Target, the UPF0235 protein ZRA01_07530 from Betaproteobacteria: MSWYAQAADGSLILTLHIQPGARKTEIAGLHGGALKIRLAAPPVDGKANAALLGFLAKTCGVSKSAVELISGDSSRAKRVRLRGADLDRVAGLAGD

Starting antibody Fv: VH: QVQLQQSGPRLVRPSQTLSLTCAISGDSISNSEVAWNWIRQSPSRGLEWLGYTSAARKQLNDYAVSVKSRITVNPDTSRNQFTLQLNSVTPEDTALYYCARYSDEGMRVYWGQGTLVTVSS VL: QSALTQPASVSGSPGQSITISCTGTSSNIGGGMGVSWYQQHPDKAPKVLLYYDNKRPSGVSSRFSGSKSGNTASLTISGLQAEDQADYHCSSQGDTPAMVFGGGTKLTVL

The predicted pose of the binder on its target:
């Protein structure tokens, strides 16, 4: 399965590999079957998760409430649901 | 407002291909925020999701495992519609078939009127 | 075999509250995946009553409410009315593209 999928209900599901503690937040290409994201946030107290969800909302053009962490609360391997996101925009995040 | 109009045969013989069409008004098949689904219903199996298509710039499809080897769902952007093809049908494929437009919020799912398809000799 | 298990039938009298269960697994309902509920009257397409466990679309009565605990989701109908007599289906959108349905529950209002 690709790092992104559209679910039958129209929402998008992203498979991510997260590297916290980075100097800046950026998409860093693919890591196996996941989109790799470096986060400028400490790897503690859920701050990385909050930074991740905020980054995805901004990058995908949706509100913060439309971004939900499905799994991986304490793991670098995370899955996220996006609501109201443009499939074409999300598909392009890996750089083409 | 969005409306889905189904068309297609109501009787199909075993081993043939079942083909149904869902015409869309009030939205575009290319809407990149929705998924276009086929769902069927029978007394023995209840509601059963069959598959979907998205006809944004990159077409996506996925299908239920139970029918994956026999099913194709295709958009037709020129006619603003999408189709179901189910190959090699048996009487167990007798069901009421619905097309449905799902958004990612799920607040309003728009359904076609339903097509009762009988698979029989 | 439905991926989600519902009782085949439930019944209640006007004015009562009833609950319909929908049990799945840790890979769908128990994994935090959203649950939707549909009402279906005879000869009509299903209609969404609830999505994402407990959210009501515009126009759906507040008599319909939802909850989820562990692998089980519940639809509660309070103040039961004759028009609530219908089939009720649960579904879950898992962490895959697939959508799964329960087997359906026939509600009889006595």
């Amino acid at each position: 399965m690709s790092w992104y999928a559209q679910a039958a209900d129209g929402s998008l599901i992203l498979t991510l590999h997260i590297q916290p503690g980075a100097r800046k937040t950026e998409i860093a290409g693919l890591h196996g079957g996941a989109l790799k994201i470096r986060l400028a946030a400490p790897p503690v107290d859920g701050k990385a998760n909050a930074a991740l969800l905020g980054f995805l909302a901004k990058t995908c053009g949706v509100s913060k409430s439309a971004v939900e962490l499905i799994s991986g609360d304490s793991s670098r391997a995370k899955r996220v649901r996006l609501r109201g996101a443009d499939l074409d925009r999300v598909a392009g995040l890996a750089g083409d | 407002q969005v409306q889905l109009q189904q068309s297609g045969p109501r009787l199909v013989r075993p081993s043939q291909t079942l083909s149904l069409t869902c015409a869309i008004s009030g939205d575009s098949i290319s809407n990149s925020e929705v998924a276009w689904n086929w769902i069927r219903q029978s007394p023995s199996r209840g509601l059963e999701w069959l598959g979907y298509t998205s006809a944004a710039r990159k077409q996506l499809n996925d299908y239920a495992v139970s029918v994956k080897s026999r099913i194709t769902v295709n958009p037709d952007t020129s006619r603003n519609q999408f189709t179901l093809q189910l190959n090699s049908v048996t009487p167990e494929d007798t069901a009421l078939y619905y097309c449905a437009r799902y958004s990612d919020e799920g607040m309003r799912v728009y359904w076609g009127q339903g097509t009762l398809v009988t698979v029989s000799s | 075999q439905s991926a989600l298990t519902q009782p085949a039938s439930v019944s209640g009298s006007p004015g009562q509250s009833i609950t319909i269960s929908c049990t799945g697994t840790s890979s769908n309902i128990g994994g935090g995946m959203g649950v939707s509920w549909y009402q279906q009257h005879p000869d009509k397409a299903p209609k969404v009553l609830l999505y994402y466990d407990n959210k009501r679309p515009s126009g759906v009565s507040s008599r319909f409410s939802g909850s989820k605990s562990g692998n089980t989701a519940s639809l509660t109908i309070s103040g039961l009315q004759a028009e609530d007599q219908a089939d009720y289906h649960c579904s879950s959108q898992g962490d895959t593209p697939a959508m799964v349905f329960g087997g359906g529950t026939k509600l009889t209002v006595l």

The site covered two stretches of the target: Q6 to I13, where two strands flank the A8–D9 turn, and R79 to D88, which runs from three arginines to L87 and its acidic neighbours. Binder residues are marked heavy or light and numbered sequentially along each chain. All structures and binding effects here were computed rather than measured.

## Variant 1: both CDR3 loops

Tried heavy Y102Q, heavy S103T and light Q93F; predicted binding dropped. Heavy Y102 and light Q93 had rested against target D9, the latter also against A7, while heavy S103 only grazed D9. No reliable pose emerged, so disruption around the turn was only a plausible cause.

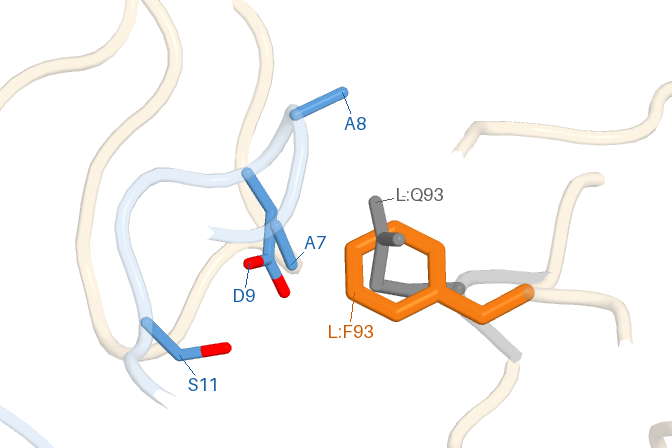
Light Q93F overlaid on the earlier pose near target A7 and D9, with the old side chain gray, the new one orange and target residues blue. Only one of the repeated predictions is pictured each time, with dashes for its possible hydrogen bonds; the description keeps to bonds found in a majority of the models.

## Variant 2: CDR-H2 and CDR-L3

With heavy K58L and light T96Y, predicted affinity sank below the working design's. The original residues had merely brushed target D88 and I13, respectively. Removing a positive charge near D88 or crowding I13 may have hurt, but the variant could not be placed reliably.

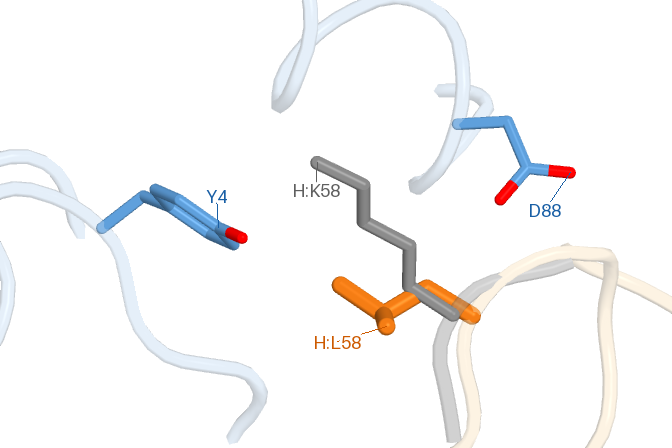
Heavy K58L overlaid on the earlier pose near target Y4 and D88.

## Variant 3: CDR-H3

Against the target, the heavy D104S variant was predicted to perform far better, and it became the working design. Serine kept the aspartate's contacts with target S11, R83 and the G84 backbone, and added a backbone hydrogen bond to D9. Light Y52 also gained a bond to D9, and heavy N37 settled against target A8. A smaller, neutral residue probably fitted more easily beside the acidic turn.

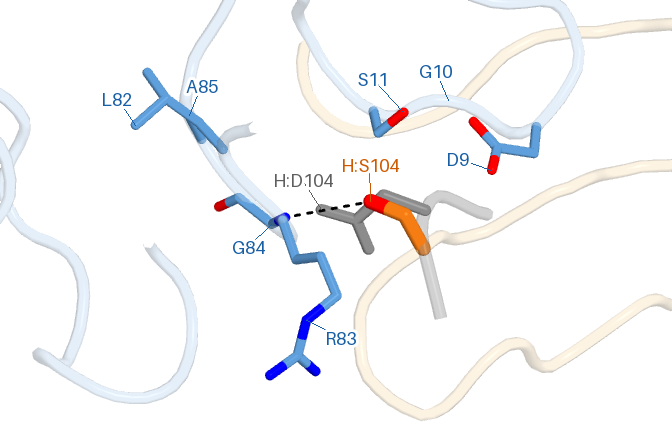
Heavy D104S among target D9, S11, R83 and G84.

## Variant 4: CDR-H1 and both CDR3 loops

Modelling heavy S32N, heavy M107K and light P97A suggested poorer binding. Heavy N32 still bonded to target D86 but lost serine's backbone bond to L87. Heavy K107 gave up methionine's contact with target D9, and light A97 lost proline's with A7. Any of these losses could have mattered.

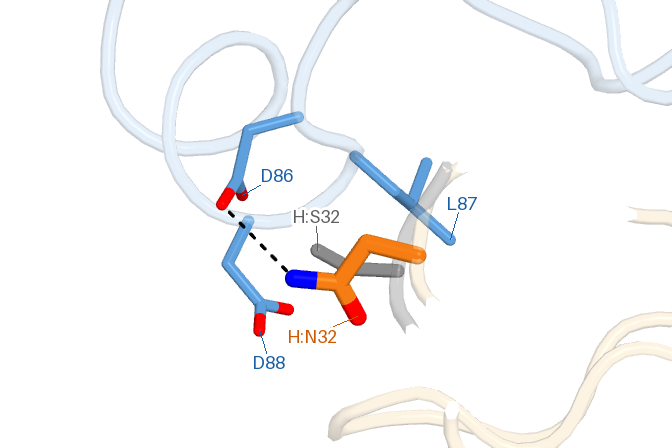
Heavy S32N beside target D86, L87 and D88.

## Variant 5: CDR-L1 and CDR-L3

Tried light M33Y, T96V and P97T; predicted binding rose, and all three were kept. Light Y33 retained methionine's contacts with target I70 and R81, reached I13 and hydrogen-bonded to R79, although light D95 lost its backbone bond there. Light V96 newly met target I13, and light T97 added Q6 to proline's A7 and A8 contacts. Covering hydrophobic I13 may have helped.

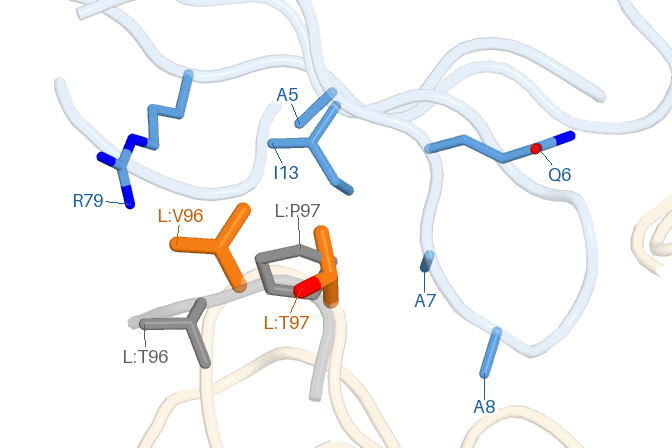
Light P97T and T96V near target Q6, A7, A8 and I13.

## Variant 6: the heavy CDRs

With heavy N37D, Y52M and G106D, predicted affinity sank far below the working design's. Heavy N37 and Y52 had hydrogen-bonded to the target backbone at A8 and Q6, while heavy G106 skirted R83. No dependable pose resulted, but methionine lacks tyrosine's hydroxyl, and aspartate cannot donate a hydrogen bond as asparagine does.

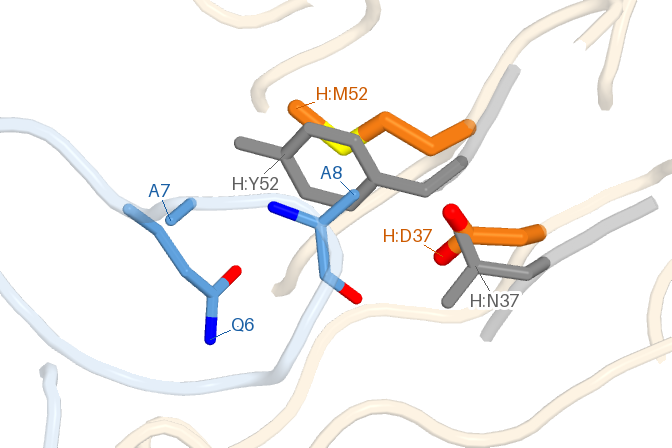
Heavy Y52M and N37D overlaid on the earlier pose near target Q6, A7 and A8.

## Variant 7: CDR-H2

The heavy A56G variant was predicted to perform on par with the working design, which stayed unchanged. Alanine had leaned on target L87, whereas glycine only grazed D88. That methyl contact apparently counted for little.

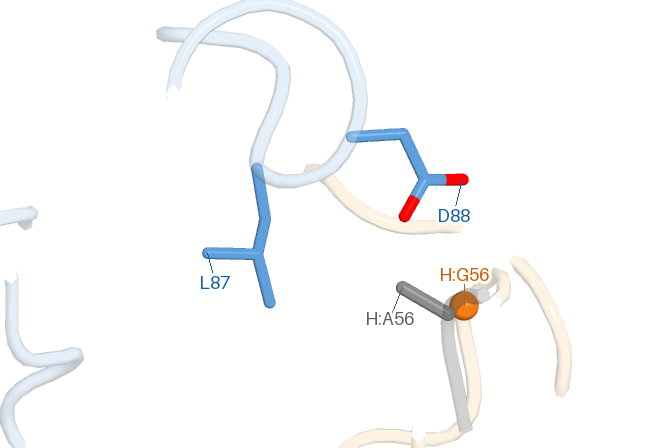
Heavy A56G beside target L87 and D88.

## Variant 8: CDR-L1

Modelling light Y33Q suggested unchanged binding, and tyrosine stayed. Glutamine lost the contacts with target I13, I70, R79 and R81, and light V96 left I13. New packing by heavy Y52 on target A7 and light Q93 on D9 may have compensated, or the tyrosine mattered less than its contacts implied.

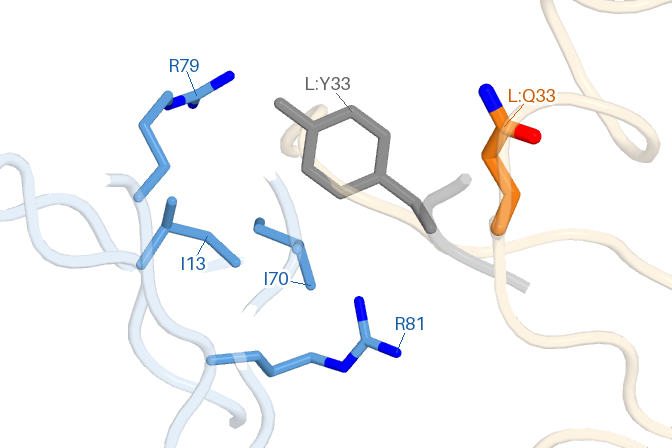
Light Y33Q near target I13, I70, R79 and R81.

## Variant 9: CDR-H3 and CDR-L1

Tried heavy S104K and light G32W; predicted binding dropped sharply, leaving no trustworthy pose. Heavy S104 had nestled among target D9, S11, R83 and G84, where lysine probably brought too much length and a charge repelled by R83. Tryptophan may also have crowded target I70, which light G32 had just reached.

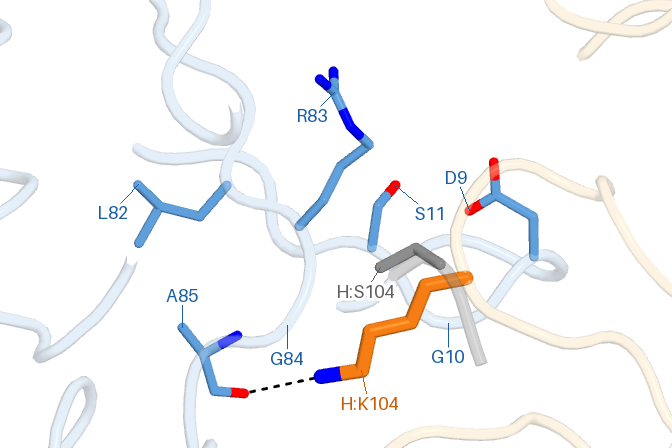
Heavy S104K with target D9, S11, R83 and G84.

## Variant 10: light framework

The light Y51G variant's predicted affinity stayed level with the working design's, and the edit was not kept. Tyrosine had only skimmed target R83, and glycine made no lasting contact, consistent with a peripheral position. Elsewhere, light K55 met R83 and heavy M107 left target D9.

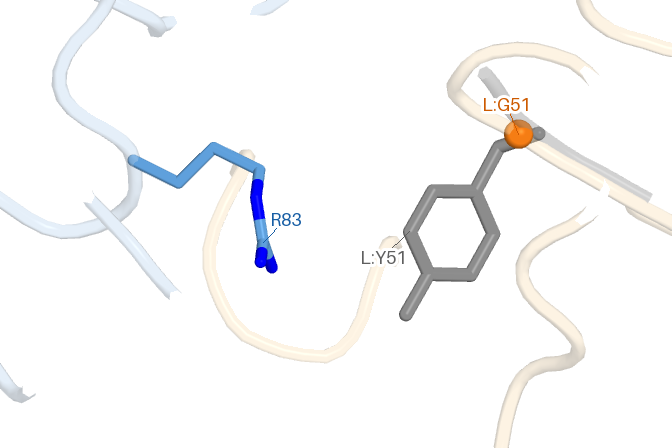
Light Y51G beside target R83.

## Variant 11: CDR-H1 and CDR-L2

The variant with heavy S32M and light Y52S was predicted to match the working design, and was set aside. Heavy M32 traded the hydrogen bond to target D86 for packing on D86 and D88, preserving the backbone bond to L87. Light S52 replaced tyrosine's bond to target D9 and packing on R81 and R83 with a bond to R83. Gains and losses seemed to cancel.

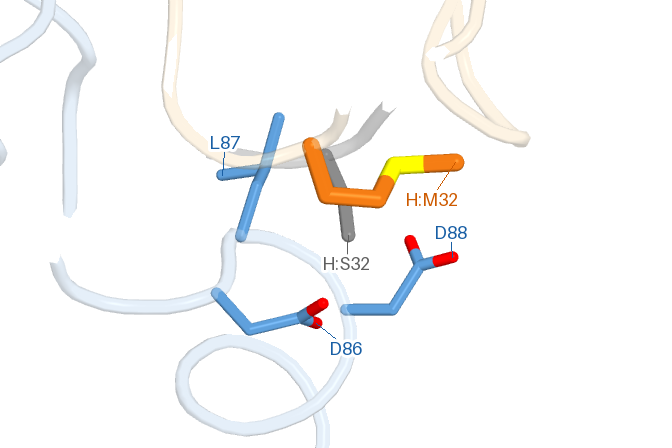
Heavy S32M beside target D86, L87 and D88.

## Variant 12: CDR-H1 and CDR-H2

Modelling heavy E33R and A56S suggested better binding, and both entered the working design. Heavy E33 had held a negative charge near target D86; arginine removed that mismatch and bonded to the G84 backbone. Heavy S56 exchanged alanine's contact with target L87 for a hydrogen bond to D88. Both edits plausibly suited this acidic patch, though neither was tried alone.

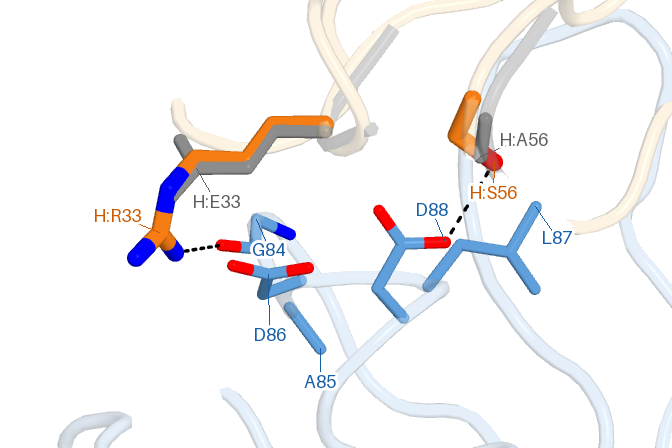
Heavy E33R and A56S along target G84, D86, L87 and D88.

## Variant 13: CDR-H2 and CDR-H3

Tried heavy Y52H, S103Y and S104T; predicted binding held steady, and none was kept. Heavy H52 preserved tyrosine's bond to the target Q6 backbone, and heavy Y103 reached G84. Heavy T104 packed more widely but lost serine's backbone bond to target D9. A new salt bridge from heavy R57 to target D88 may have helped offset the losses.

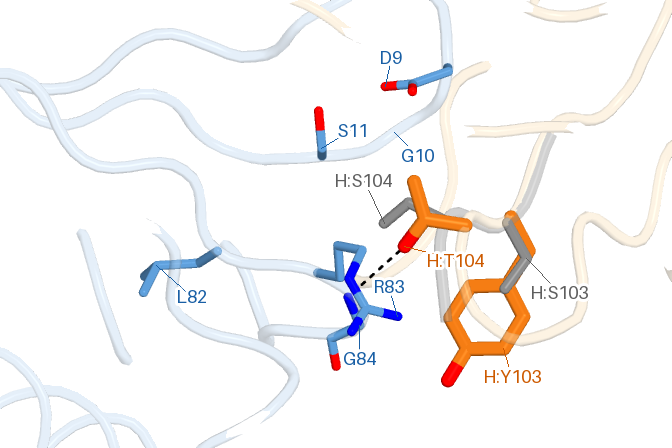
Heavy S104T and S103Y near target D9, S11, R83 and G84.

## Variant 14: CDR-H1 and both CDR2 loops

With heavy N37W, heavy S54Y and light Y52H, predicted affinity fell far below the working design's. The pose shifted: heavy position 37 switched from target A8 to Q6, and heavy 54 from Q6 to L87 and D88. Light H52 kept tyrosine's partners. Heavy A35 and W49 both lost target A8, suggesting that the added bulk displaced the turn.

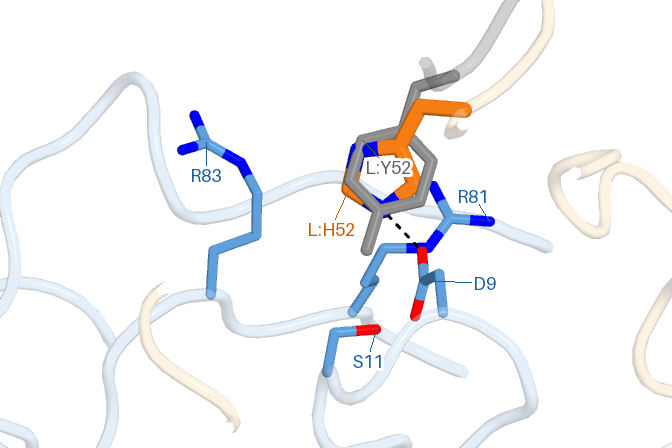
Light Y52H near target D9, R81 and R83.

## Variant 15: CDR-H1 and CDR-L3

The variant with heavy R33D, light Q93W and light T97F was predicted to perform far worse than the working design. Heavy D33 lost the bond to target G84, and heavy S32 let go of D86 and L87, possibly through repulsion between the acids. Light W93 gained packing on target A7 and D9, but light F97 moved to A5 and I13, abandoning the backbone bond to A8.

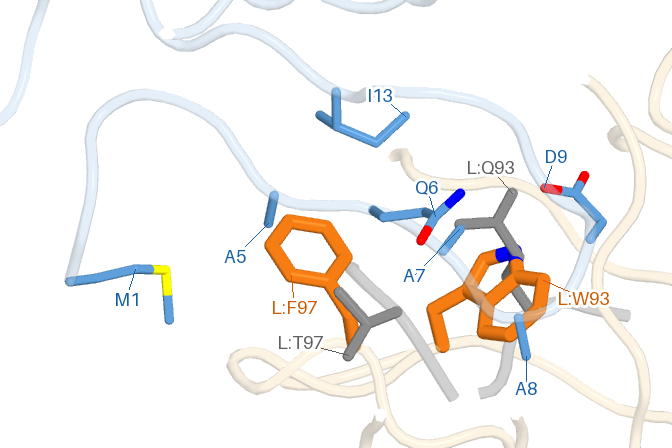
Light T97F and Q93W near target A5, A7, A8, D9 and I13.

## Variant 16: CDR-H1, CDR-L2 and CDR-L3

Modelling heavy R33S, light Y52N and light Q93I suggested unchanged binding, so the working design stood. Heavy S33 lost arginine's bond to target G84. Light N52 bonded to target E68 and R81 instead of D9, while light I93 gained packing on A7 and D9. Avoiding an acid at heavy 33 perhaps mattered more than having arginine.

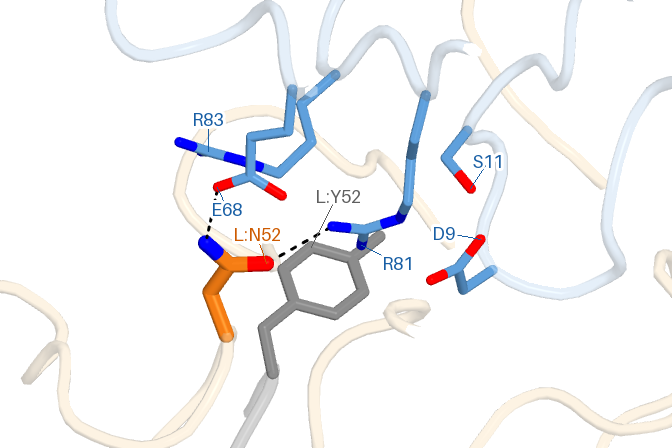
Light Y52N near target D9, E68, R81 and R83.

## The resulting design

The best design overall carried heavy E33R, A56S and D104S with light M33Y, T96V and P97T, and was predicted to bind far better than the start, through a confidently modelled interface.

Final sequence: VH: QVQLQQSGPRLVRPSQTLSLTCAISGDSISNSRVAWNWIRQSPSRGLEWLGYTSASRKQLNDYAVSVKSRITVNPDTSRNQFTLQLNSVTPEDTALYYCARYSSEGMRVYWGQGTLVTVSS VL: QSALTQPASVSGSPGQSITISCTGTSSNIGGGYGVSWYQQHPDKAPKVLLYYDNKRPSGVSSRFSGSKSGNTASLTISGLQAEDQADYHCSSQGDVTAMVFGGGTKLTVL

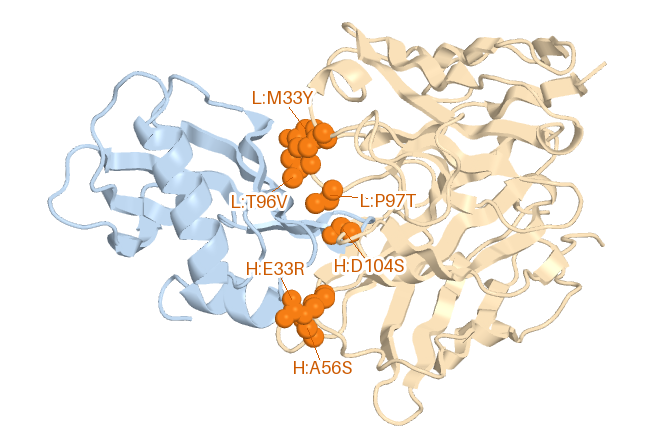
The whole final complex, with the target pale blue, the binder pale orange and side chains that differ from the start as orange spheres.

The predictions favored a close fit around the target's A8–D9 turn, with heavy A35, heavy W49 and light M99 enclosing A8. They favored side chains that bond to the target backbone at heavy 37 (asparagine) and heavy 52 (tyrosine, with histidine tolerated), and threonine or proline at light 97. The clearest single preference was for small, neutral serine at heavy 104.

Along target D86 to D88, they favored the backbone bond from heavy 32, a non-acidic heavy 33 and, less certainly, a small hydroxyl at heavy 56. Light 33, 51 and 52 appeared more tolerant. Acids at heavy 33, 37 or 104, lysine at heavy 104, and large aromatics at heavy 37 and 54 or light 32, 93, 96 and 97 looked best avoided, although most of those warnings came from combined edits.